The target is an endonuclease from Thermoprotei, possibly a single domain of it.

Target sequence: MKEELTIKGEKILKRRRGWIIENEEIDLLIETEKYVYVIEVKLQPKHSHIGELLSKVDLVKKYFPEKDVKPILIGSLIGKEIVSYAVSKGVEVY

Starting nanobody, numbered sequentially along the chain: DVQLQESGGGLVQAGGSLRLSCAASGSFSSSDFGGWWRQAPGKEREFVARIDNTGRTYLADSVKGRFTISIDSAENTLALQMNRLKPEDTAVYYCFAIKRREYWGQGTQVTVSS

Folding the sequences together gives this model.
């Protein structure tokens, strides 16, 4: 009760896992006052996974038109080219 | 499966009010959130309102101050109170809910005459 969960210094209002929208599964969705983070975990992400994540962002925006919906990719074995591609598309990589 | 059914649409004069209801086969209180979209002829679907399972609401700027969204847990319905209606509000109104996946009703027509 005394500690609030945060992401990037923002209070987390809601965490949602396993949403399925138009047959696309969203691994983790974190809602804050201003943002909605769409988070995907891939061991070895490829260019196609970045495109899929961006498509999921578009689906989520339909339900949160007032918020900035931001993609986050989490992986273990991310090649430099994939990181550069993701960043160029506005995807935060960890 | 969750089944959703809208009711309460119809013809109303500008300035009038309507209350839409959305009945669900499952509980709205167990859903992550529910809401309303609308679609006018020849236009893309437009977000109207949502309410989450903690009671937080958001309404689109075009309807803020005129529409109110609520959940009636006794009736297990999602409601949209529409006041001071304008011809621009004419559309088919769809309720939706998301628990693990999205569910949509079939829509109810709202026509606002001038």
């Amino acid at each position: 009760m005394k500690e609030e969960l945060t992401i990037k210094g923002e209070k987390i209002l809601k965490r949602r896992r396993g949403w399925i929208i138009e047959n696309e599964e969203i691994d983790l969705l974190i809602e804050t006052e201003k943002y909605v983070y769409v988070i995907e975990v891939k061991l070895q992400p490829k260019h196609s996974h970045i495109g899929e994540l961006l498509s999921k962002v578009d689906l989520v925006k339909k339900y949160f038109p007032e918020k900035d919906v931001k993609p986050i990719l989490i992986g273990s074995l991310i090649g430099k080219e994939i990181v550069s591609y993701a960043v160029s598309k506005g995807v935060e990589v960890y | 499966d969750v089944q959703l059914q809208e009711s309460g649409g119809g013809l109303v004069q500008a300035g009038g009010s309507l209350r839409l209801s959305c009945a669900a086969s499952g509980s709205f209180s167990s859903s992550d959130f529910g809401g309303w979209w609308r679609q006018a002829p020849g236009k893309e679907r437009e977000f109207v309102a949502r309410i989450d399972n903690t009671g937080r609401t958001y309404l689109a700027d075009s309807v803020k101050g005129r529409f109110t969204i609520s959940i009636d847990s006794a009736e297990n319905t999602l409601a949209l109170q529409m006041n001071r209606l304008k011809p621009e509000d004419t559309a088919v109104y769809y309720c939706f809910a998301i628990k693990r996946r999205e569910y949509w009703g079939q829509g109810t027509q709202v026509t606002v005459s001038s």

All structures here are computed rather than measured, and every effect on binding reflects how a structure prediction model judges the interface.

Trial 1 introduces D32L in CDR1, N53G in CDR2 and E102Y in CDR3. The starting nanobody, which serves as the parent sequence, cannot be placed reliably on the target, so the original residues have no assignable contacts. The mutations are predicted to weaken binding and are dropped. The variant's position is equally uncertain, leaving no structural explanation.

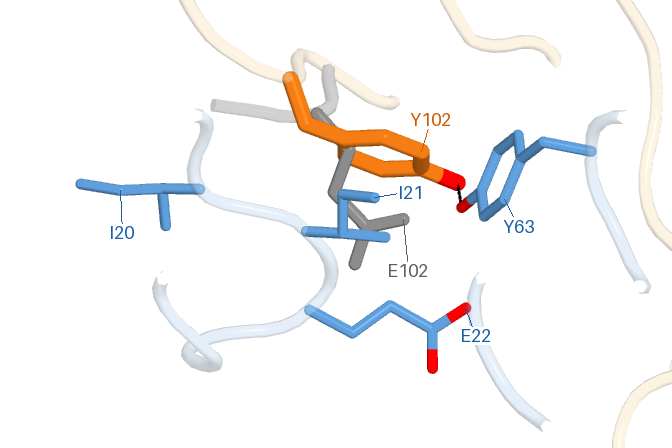
E102Y near target Ile20, Ile21, Glu22 and Tyr63, with the old side chain gray, the new one orange and target residues blue. The close-ups each come from a single predicted structure, whose polar contacts are dashed; only those that persist from model to model count as bonds in the text.

Trial 2 pairs R50N in CDR2 with E102L, replacing two charged residues whose partners are unknown. This variant is predicted to bind worse and is not kept. It removes one charge of each sign, but without a settled binding mode neither loss can be blamed.

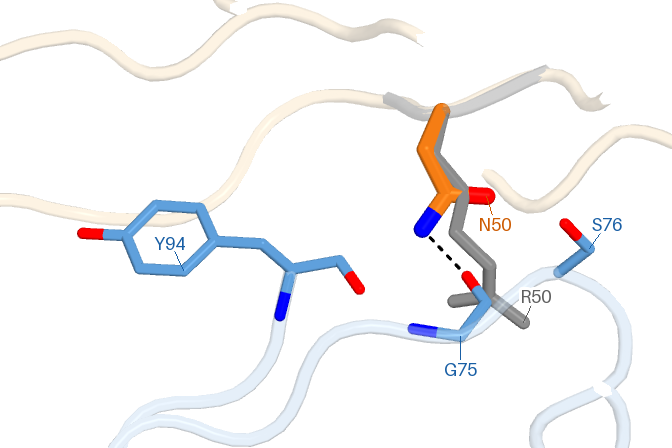
R50N near target Gly75, Ser76 and Tyr94, with the parent superposed on the variant.

In trial 3, R56K in CDR2 and R100M and R101D in CDR3 replace three arginines with no established contacts. The set is predicted to diminish binding, so the parent sequence stands. CDR3 becomes markedly less positive, though the placement is too uncertain to show whether that matters.

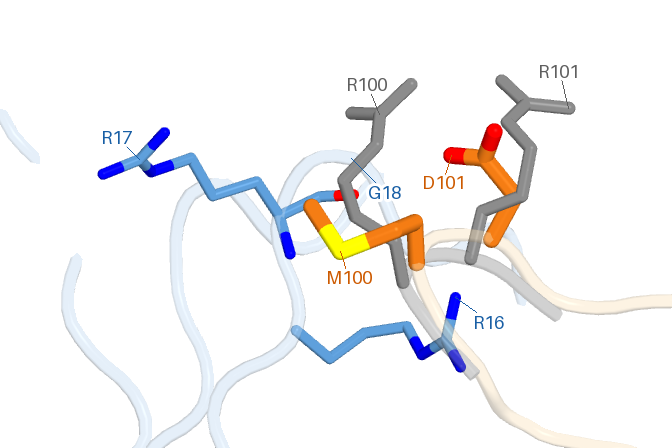
R100M and R101D near target Arg16, Arg17 and Gly18, with the parent superposed on the variant.

Trial 4 makes F96Y, adding a hydroxyl to a ring at the base of CDR3 that has no defined partner. Predicted binding is essentially unchanged, and Phe96 stays. This conservative substitution leaves the nanobody's position unresolved.

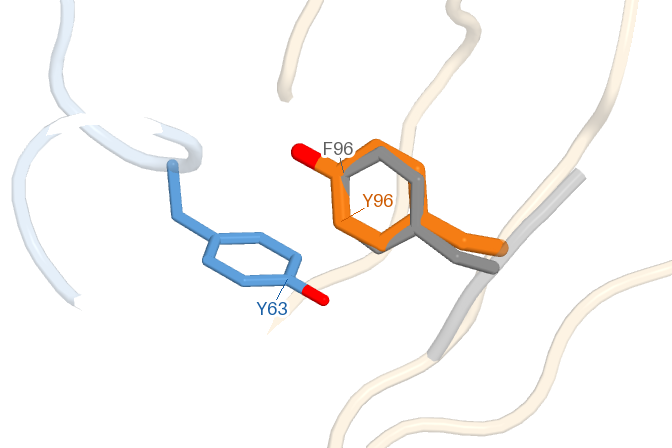
F96Y near target Tyr63.

Trial 5 combines R50N and N53Q in CDR2 with R100Y in CDR3, again at positions without assignable contacts. Together they are predicted to weaken binding and are discarded. No dependable interface emerges to separate their effects.

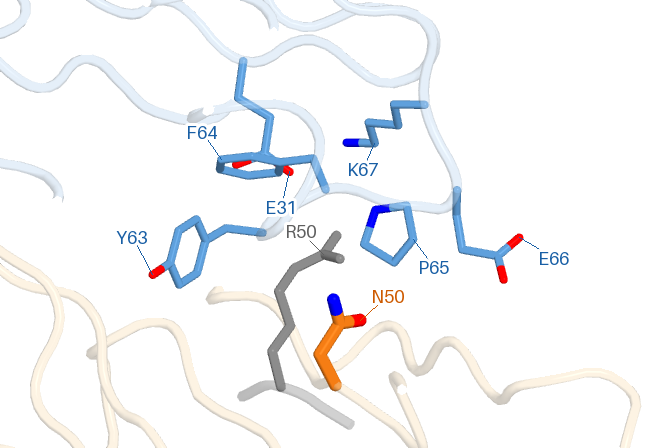
R50N near target Glu31, Tyr63, Phe64 and Glu66.

In trial 6, D32G and R50A strip charged side chains of unknown role from CDR1 and CDR2. The pair is predicted to diminish binding and is set aside. Small residues offer little to grip a target with, but the model's placement remains too doubtful to support that explanation.

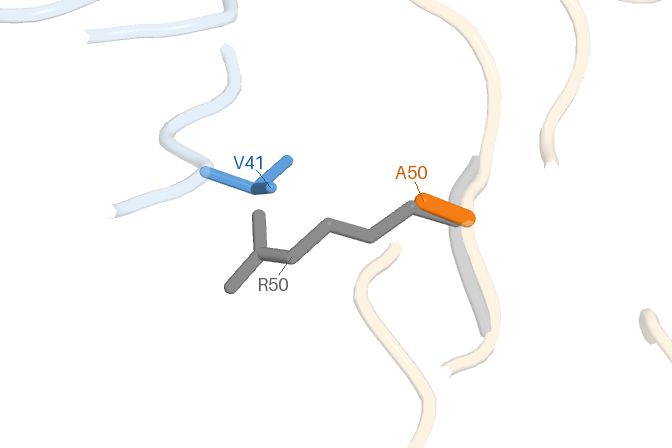
R50A near target Val41, with the parent superposed on the variant.

Trial 7 tests R50F alone, exchanging the CDR2 arginine, whose partners are undetermined, for an aromatic ring. The variant is predicted to bind worse, and Arg50 is retained. Although no reliable contacts appear, this single mutation suggests that bulk cannot substitute for arginine's charge or hydrogen bonding.

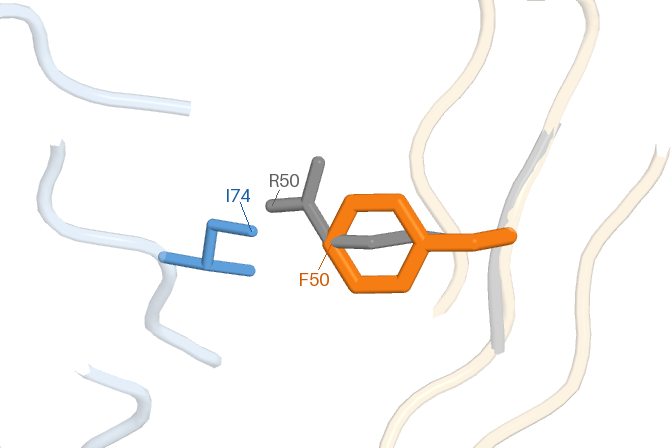
R50F near target Ile74, with the parent superposed on the variant.

Trial 8 introduces N53D and Y58V, both at CDR2 positions with no known contacts. They are predicted to strengthen binding greatly, and the variant becomes the parent sequence. The nanobody now adopts a well-defined position. Its Asp53 lies against target Lys14 and Arg16, forming a salt bridge with the latter, while its Val58 rests on target Glu66. A carboxylate plausibly anchors CDR2 to this basic patch better than a neutral amide, although the smaller residue at 58 may also contribute.

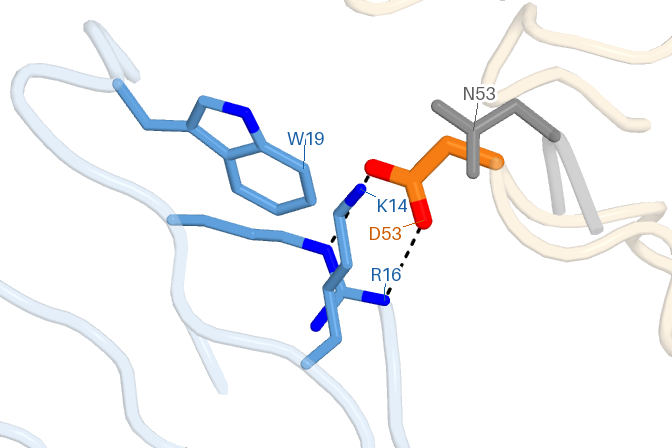
N53D near target Lys14, Arg16 and Trp19.

Trial 9 makes one mutation in each CDR: F33M, T54D and R100G. In the parent sequence, Phe33 sits against target Trp19, Tyr63 and Phe64, and Thr54 touches target Lys14. Arg100 forms a salt bridge with target Glu25 and a main-chain hydrogen bond with target Ile20. The combination is predicted to boost binding and is carried forward. Met33 keeps all three aromatic partners, Asp54 only grazes target Lys14, and Gly100 preserves the main-chain bond while giving up the salt bridge. Elsewhere, binder Asp32 gains contact and a hydrogen bond with target Trp19, and binder Asp53 adds a salt bridge to target Lys14. The benefit may come from a closer fit of CDR1 and CDR2, but no single mutation can be credited.

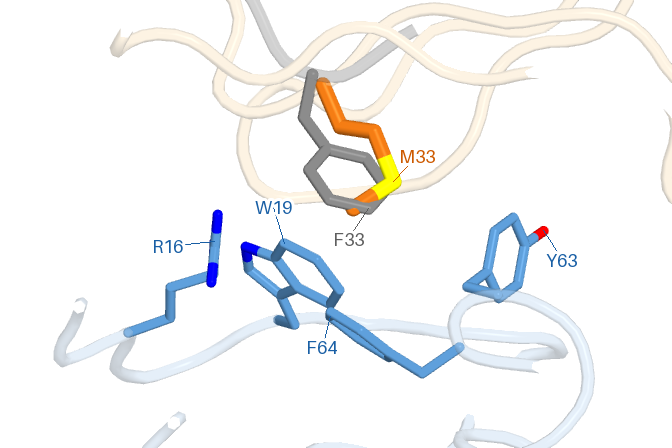
F33M near target Arg16, Trp19, Tyr63 and Phe64.

Trial 10 combines R50G and F96I. Binder Arg50 forms salt bridges with target Glu31 and Glu66, hydrogen-bonds to the backbone of target Tyr63 and leans on target Phe64. Binder Phe96 contacts target Tyr63. The mutations are predicted to weaken binding severely and are rejected. The nanobody no longer has a dependable position. Glycine can make none of the arginine's side-chain interactions, which is a likely cause, though losing the ring at 96 may add to it.

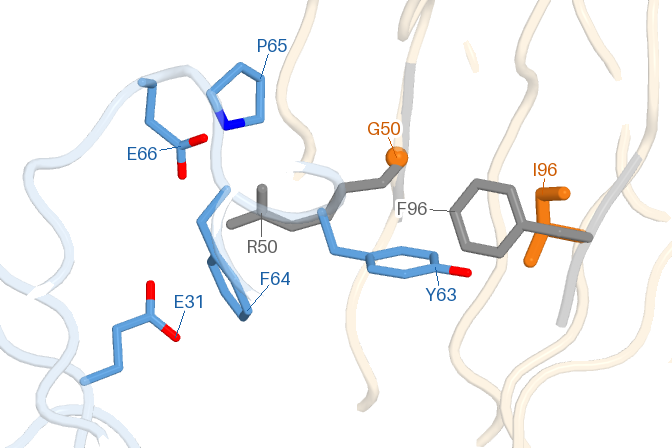
R50G and F96I near target Glu31, Tyr63, Phe64 and Glu66, with the variant superposed on the parent.

Trial 11 tests E102L alone. In CDR3, Glu102 makes a main-chain hydrogen bond with target Ile20, touches Ile21, and hydrogen-bonds to Tyr63 and the backbone of Glu22. It also lies close to the like charge of target Glu22. The variant is predicted to bind about as well as the parent sequence and is not adopted. Leu102 keeps the contacts with target Ile20 and Ile21 and rests against Tyr63, but binder Met33 and Ile98 lose touch with that tyrosine. Relief of repulsion and the new nonpolar contact may simply offset the lost hydrogen bonds and packing.

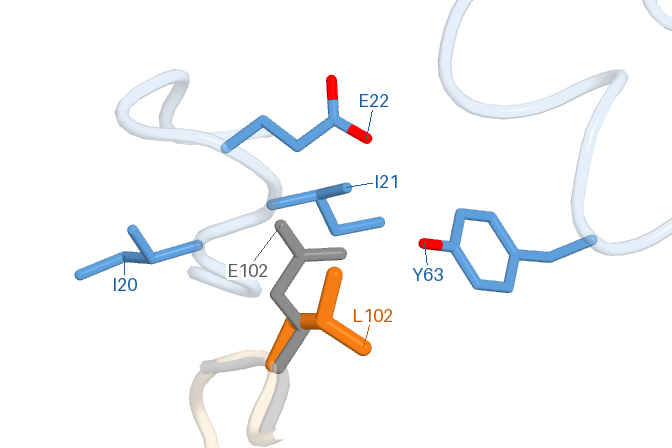
E102L near target Ile20, Ile21, Glu22 and Tyr63.

Trial 12 makes G34A in CDR1, where the glycine has no consistent contact with the target. Predicted binding hardly changes, so Gly34 remains. The alanine does not engage the target either. Nearby, binder Asp32 gains a backbone hydrogen bond to target Arg16, apparently too small an adjustment to matter.

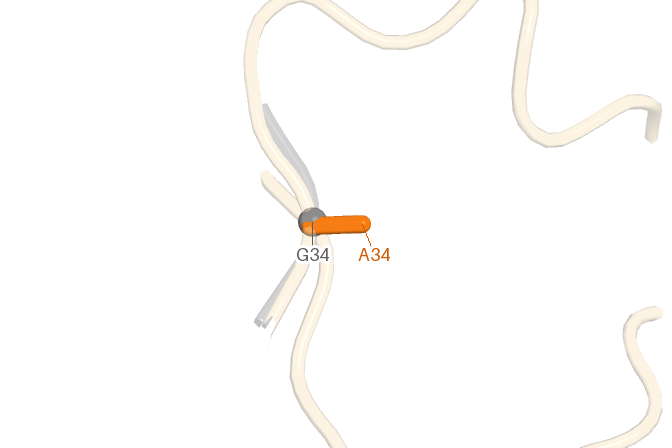
G34A, with no target residue close enough to be drawn.

Trial 13 pairs F28L in CDR1 with E102D. Phe28 makes no persistent target contact, whereas Glu102 engages target Ile20, Ile21, Glu22 and Tyr63. The variant is predicted to bind better and becomes the parent sequence. Leu28 also stays clear of the target. Asp102 retains the contacts with target Ile20, Ile21 and the Glu22 backbone, but loses both the bond to Tyr63 and the close approach to Glu22's charge. Binder Ile98 gains contact with target Ile21. The shorter acid may ease repulsion while keeping useful polar contacts, although an indirect effect of Leu28 cannot be excluded.

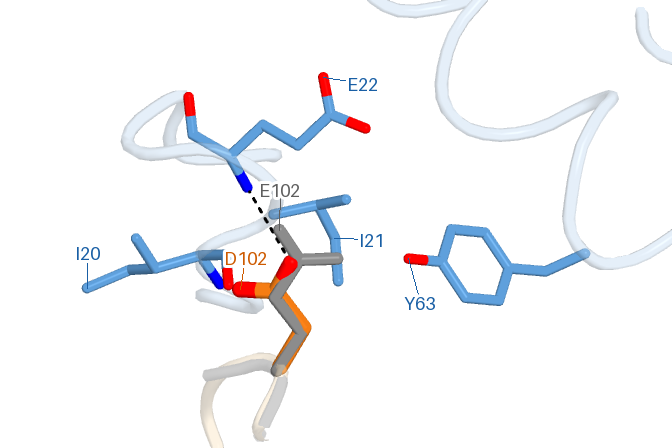
E102D near target Ile20, Ile21, Glu22 and Tyr63.

Trial 14 applies G34A to the new parent sequence, in which Gly34 still has no regular partner. Here the mutation is predicted to strengthen binding, and it is kept. Ala34 itself makes no lasting contact. However, binder Asp54 gains a salt bridge with target Lys14, and binder Arg56 is no longer close to the like charge of target Arg16, while binder Met33 loses contact with target Tyr63. Alanine restricts the backbone more than glycine and may subtly reposition the loops. The contrast with trial 12 suggests that its value depends on the surrounding sequence.

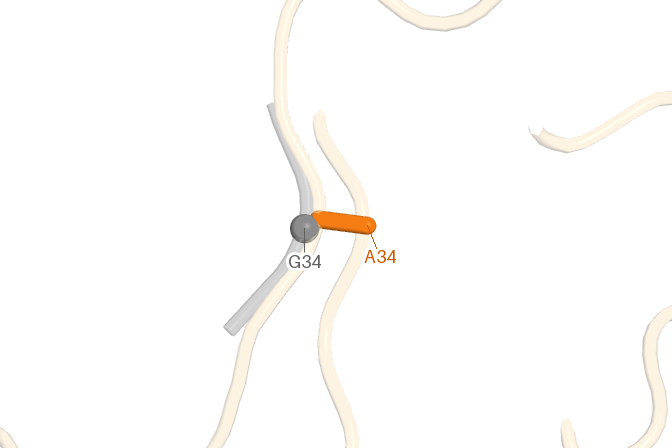
G34A, with no target residue within drawing range.

Trial 15 introduces R50H, G100Y and D102Y. Binder Arg50 engages target Tyr63, Phe64 and Glu66, Gly100 bonds to the main chain of target Ile20, and Asp102 contacts target Ile20, Ile21 and Glu22. The set is predicted to diminish binding sharply and is discarded. The model can no longer place the nanobody with confidence. Histidine lacks arginine's reach and reliable charge, and two tyrosines may crowd CDR3 against the target strand, but these effects cannot be separated.

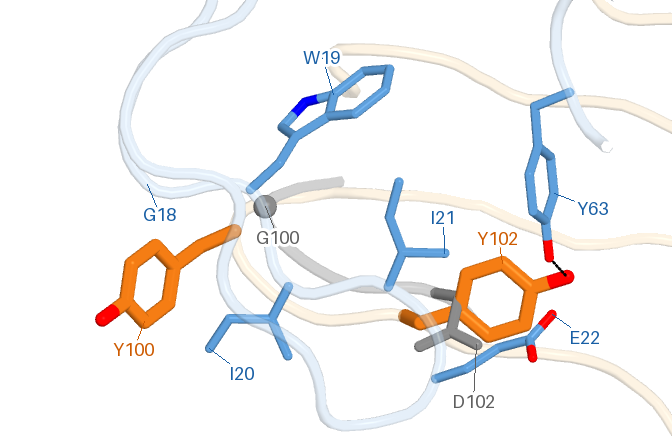
D102Y and G100Y near target Trp19, Ile20, Ile21, Glu22 and Tyr63.

Trial 16 makes G100W and R101Y in CDR3, where Gly100 hydrogen-bonds to the backbone of target Ile20 and Arg101 lies against the same residue. This variant is predicted to bind much worse, and the parent sequence is retained. Both contacts survive, and Trp100 adds one with target Gly18. However, binder Asp102 now presses against the like-charged target Glu22, and binder Asp54 loses its salt bridge to target Lys14. The large rings may shift the nanobody unfavorably, though these contact changes only partly explain so large a drop.

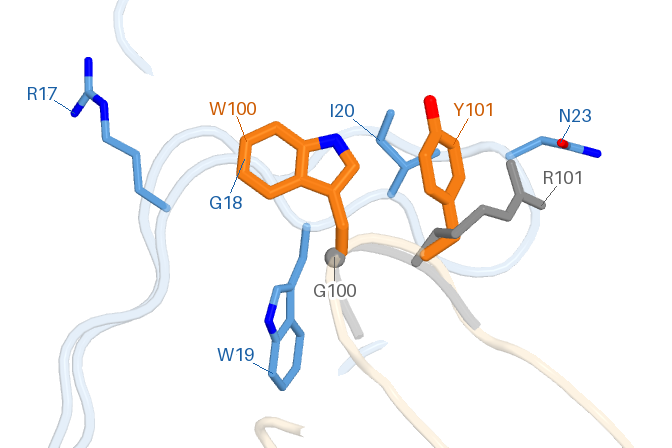
G100W and R101Y near target Gly18, Trp19, Ile20 and Asn23.

Trial 17 restores two starting residues through G100R and D102E. Gly100 and Asp102 both pair with the main chain of target Ile20, and Asp102 also contacts target Ile21 and the Glu22 backbone. The reversions are predicted to weaken binding and are not kept. Arg100 regains its salt bridge with target Glu25 and touches target Ile20, while Glu102 trades the bond to the Glu22 backbone for one to target Tyr63. Binder Met33 recovers contact with that tyrosine, but framework Trp104 loses it. The bridge from binder Asp54 to target Lys14 also breaks, and binder Arg56 again approaches target Arg16. The longer side chains seem to gain local interactions at the expense of the wider fit.

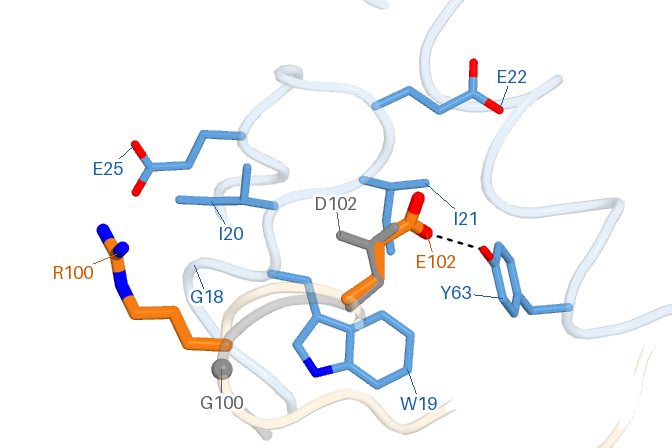
D102E and G100R near target Ile20, Ile21, Glu22, Glu25 and Tyr63.

Trial 18 combines R56K in CDR2 with I98V in CDR3. Arg56 forms a salt bridge with target Glu31 and lies near the like charge of target Lys67, while Ile98 touches target Trp19, Ile21 and Tyr63. Predicted binding stays about level, and the parent sequence is unchanged. Lys56 loses the bridge but remains near target Lys67, and the shorter Val98 no longer reaches target Tyr63. Binder Asp52 gains a salt bridge with target Lys14, which may compensate, although binder Asp54 fits less closely against that lysine.

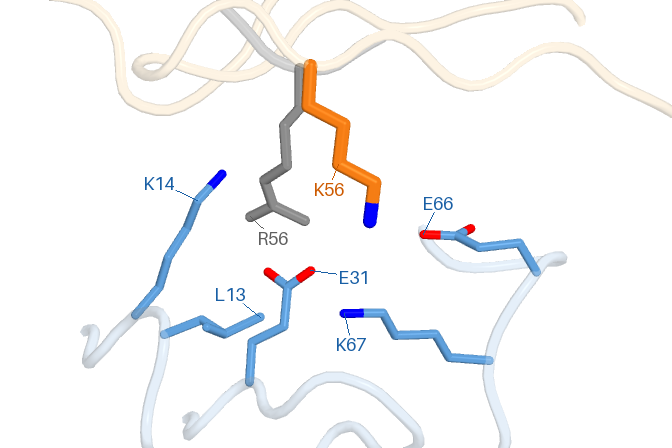
R56K near target Lys14, Glu31, Glu66 and Lys67.

The best design overall comes from trial 14 and carries F28L, F33M, G34A, N53D, T54D, Y58V, R100G and E102D. It has a confidently modelled interface and is predicted to bind far better than the starting nanobody.

Final sequence: DVQLQESGGGLVQAGGSLRLSCAASGSLSSSDMAGWWRQAPGKEREFVARIDDDGRTVLADSVKGRFTISIDSAENTLALQMNRLKPEDTAVYYCFAIKGRDYWGQGTQVTVSS

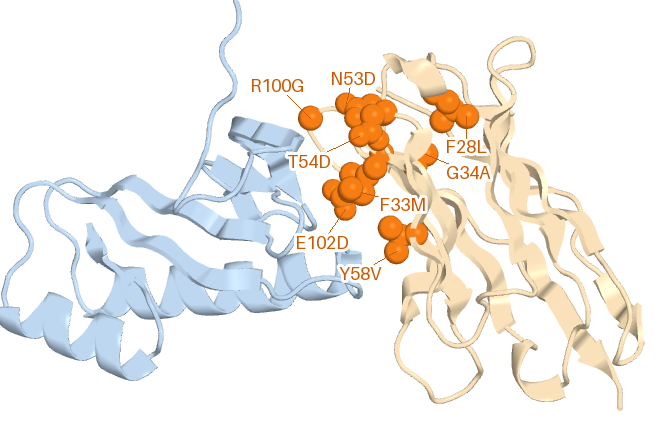
The final complex, with the target pale blue, the binder pale orange and side chains that differ from the start shown as orange spheres.

The predictions favor a binder that matches the charged patches on either side of this target's aromatic surface. Acidic residues at binder positions 32, 53 and 54 meet target Lys14 and Arg16. Arginine at binder position 50 reaches target Glu66 and the Tyr63 backbone, and every variant replacing it is predicted to bind worse. Binder Arg56 pairs with target Glu31 but appears more replaceable.

Between these patches, the modelled interface relies on nonpolar side chains. Binder Met33, Phe96 and Ile98 cover target Trp19, Ile21, Tyr63 and Phe64, while framework Trp37, Phe47 and Trp104 also gather around target Tyr63. In CDR3, positions 100 and 102 pair with the backbone of target Ile20, and the favored combination is glycine and a short acid. Alanine at binder position 34 can help indirectly. The predictions argue against removing Arg50, loading positions 100 to 102 with large aromatic residues, or pushing an acid against target Glu22, although most of this evidence comes from mutations tested together.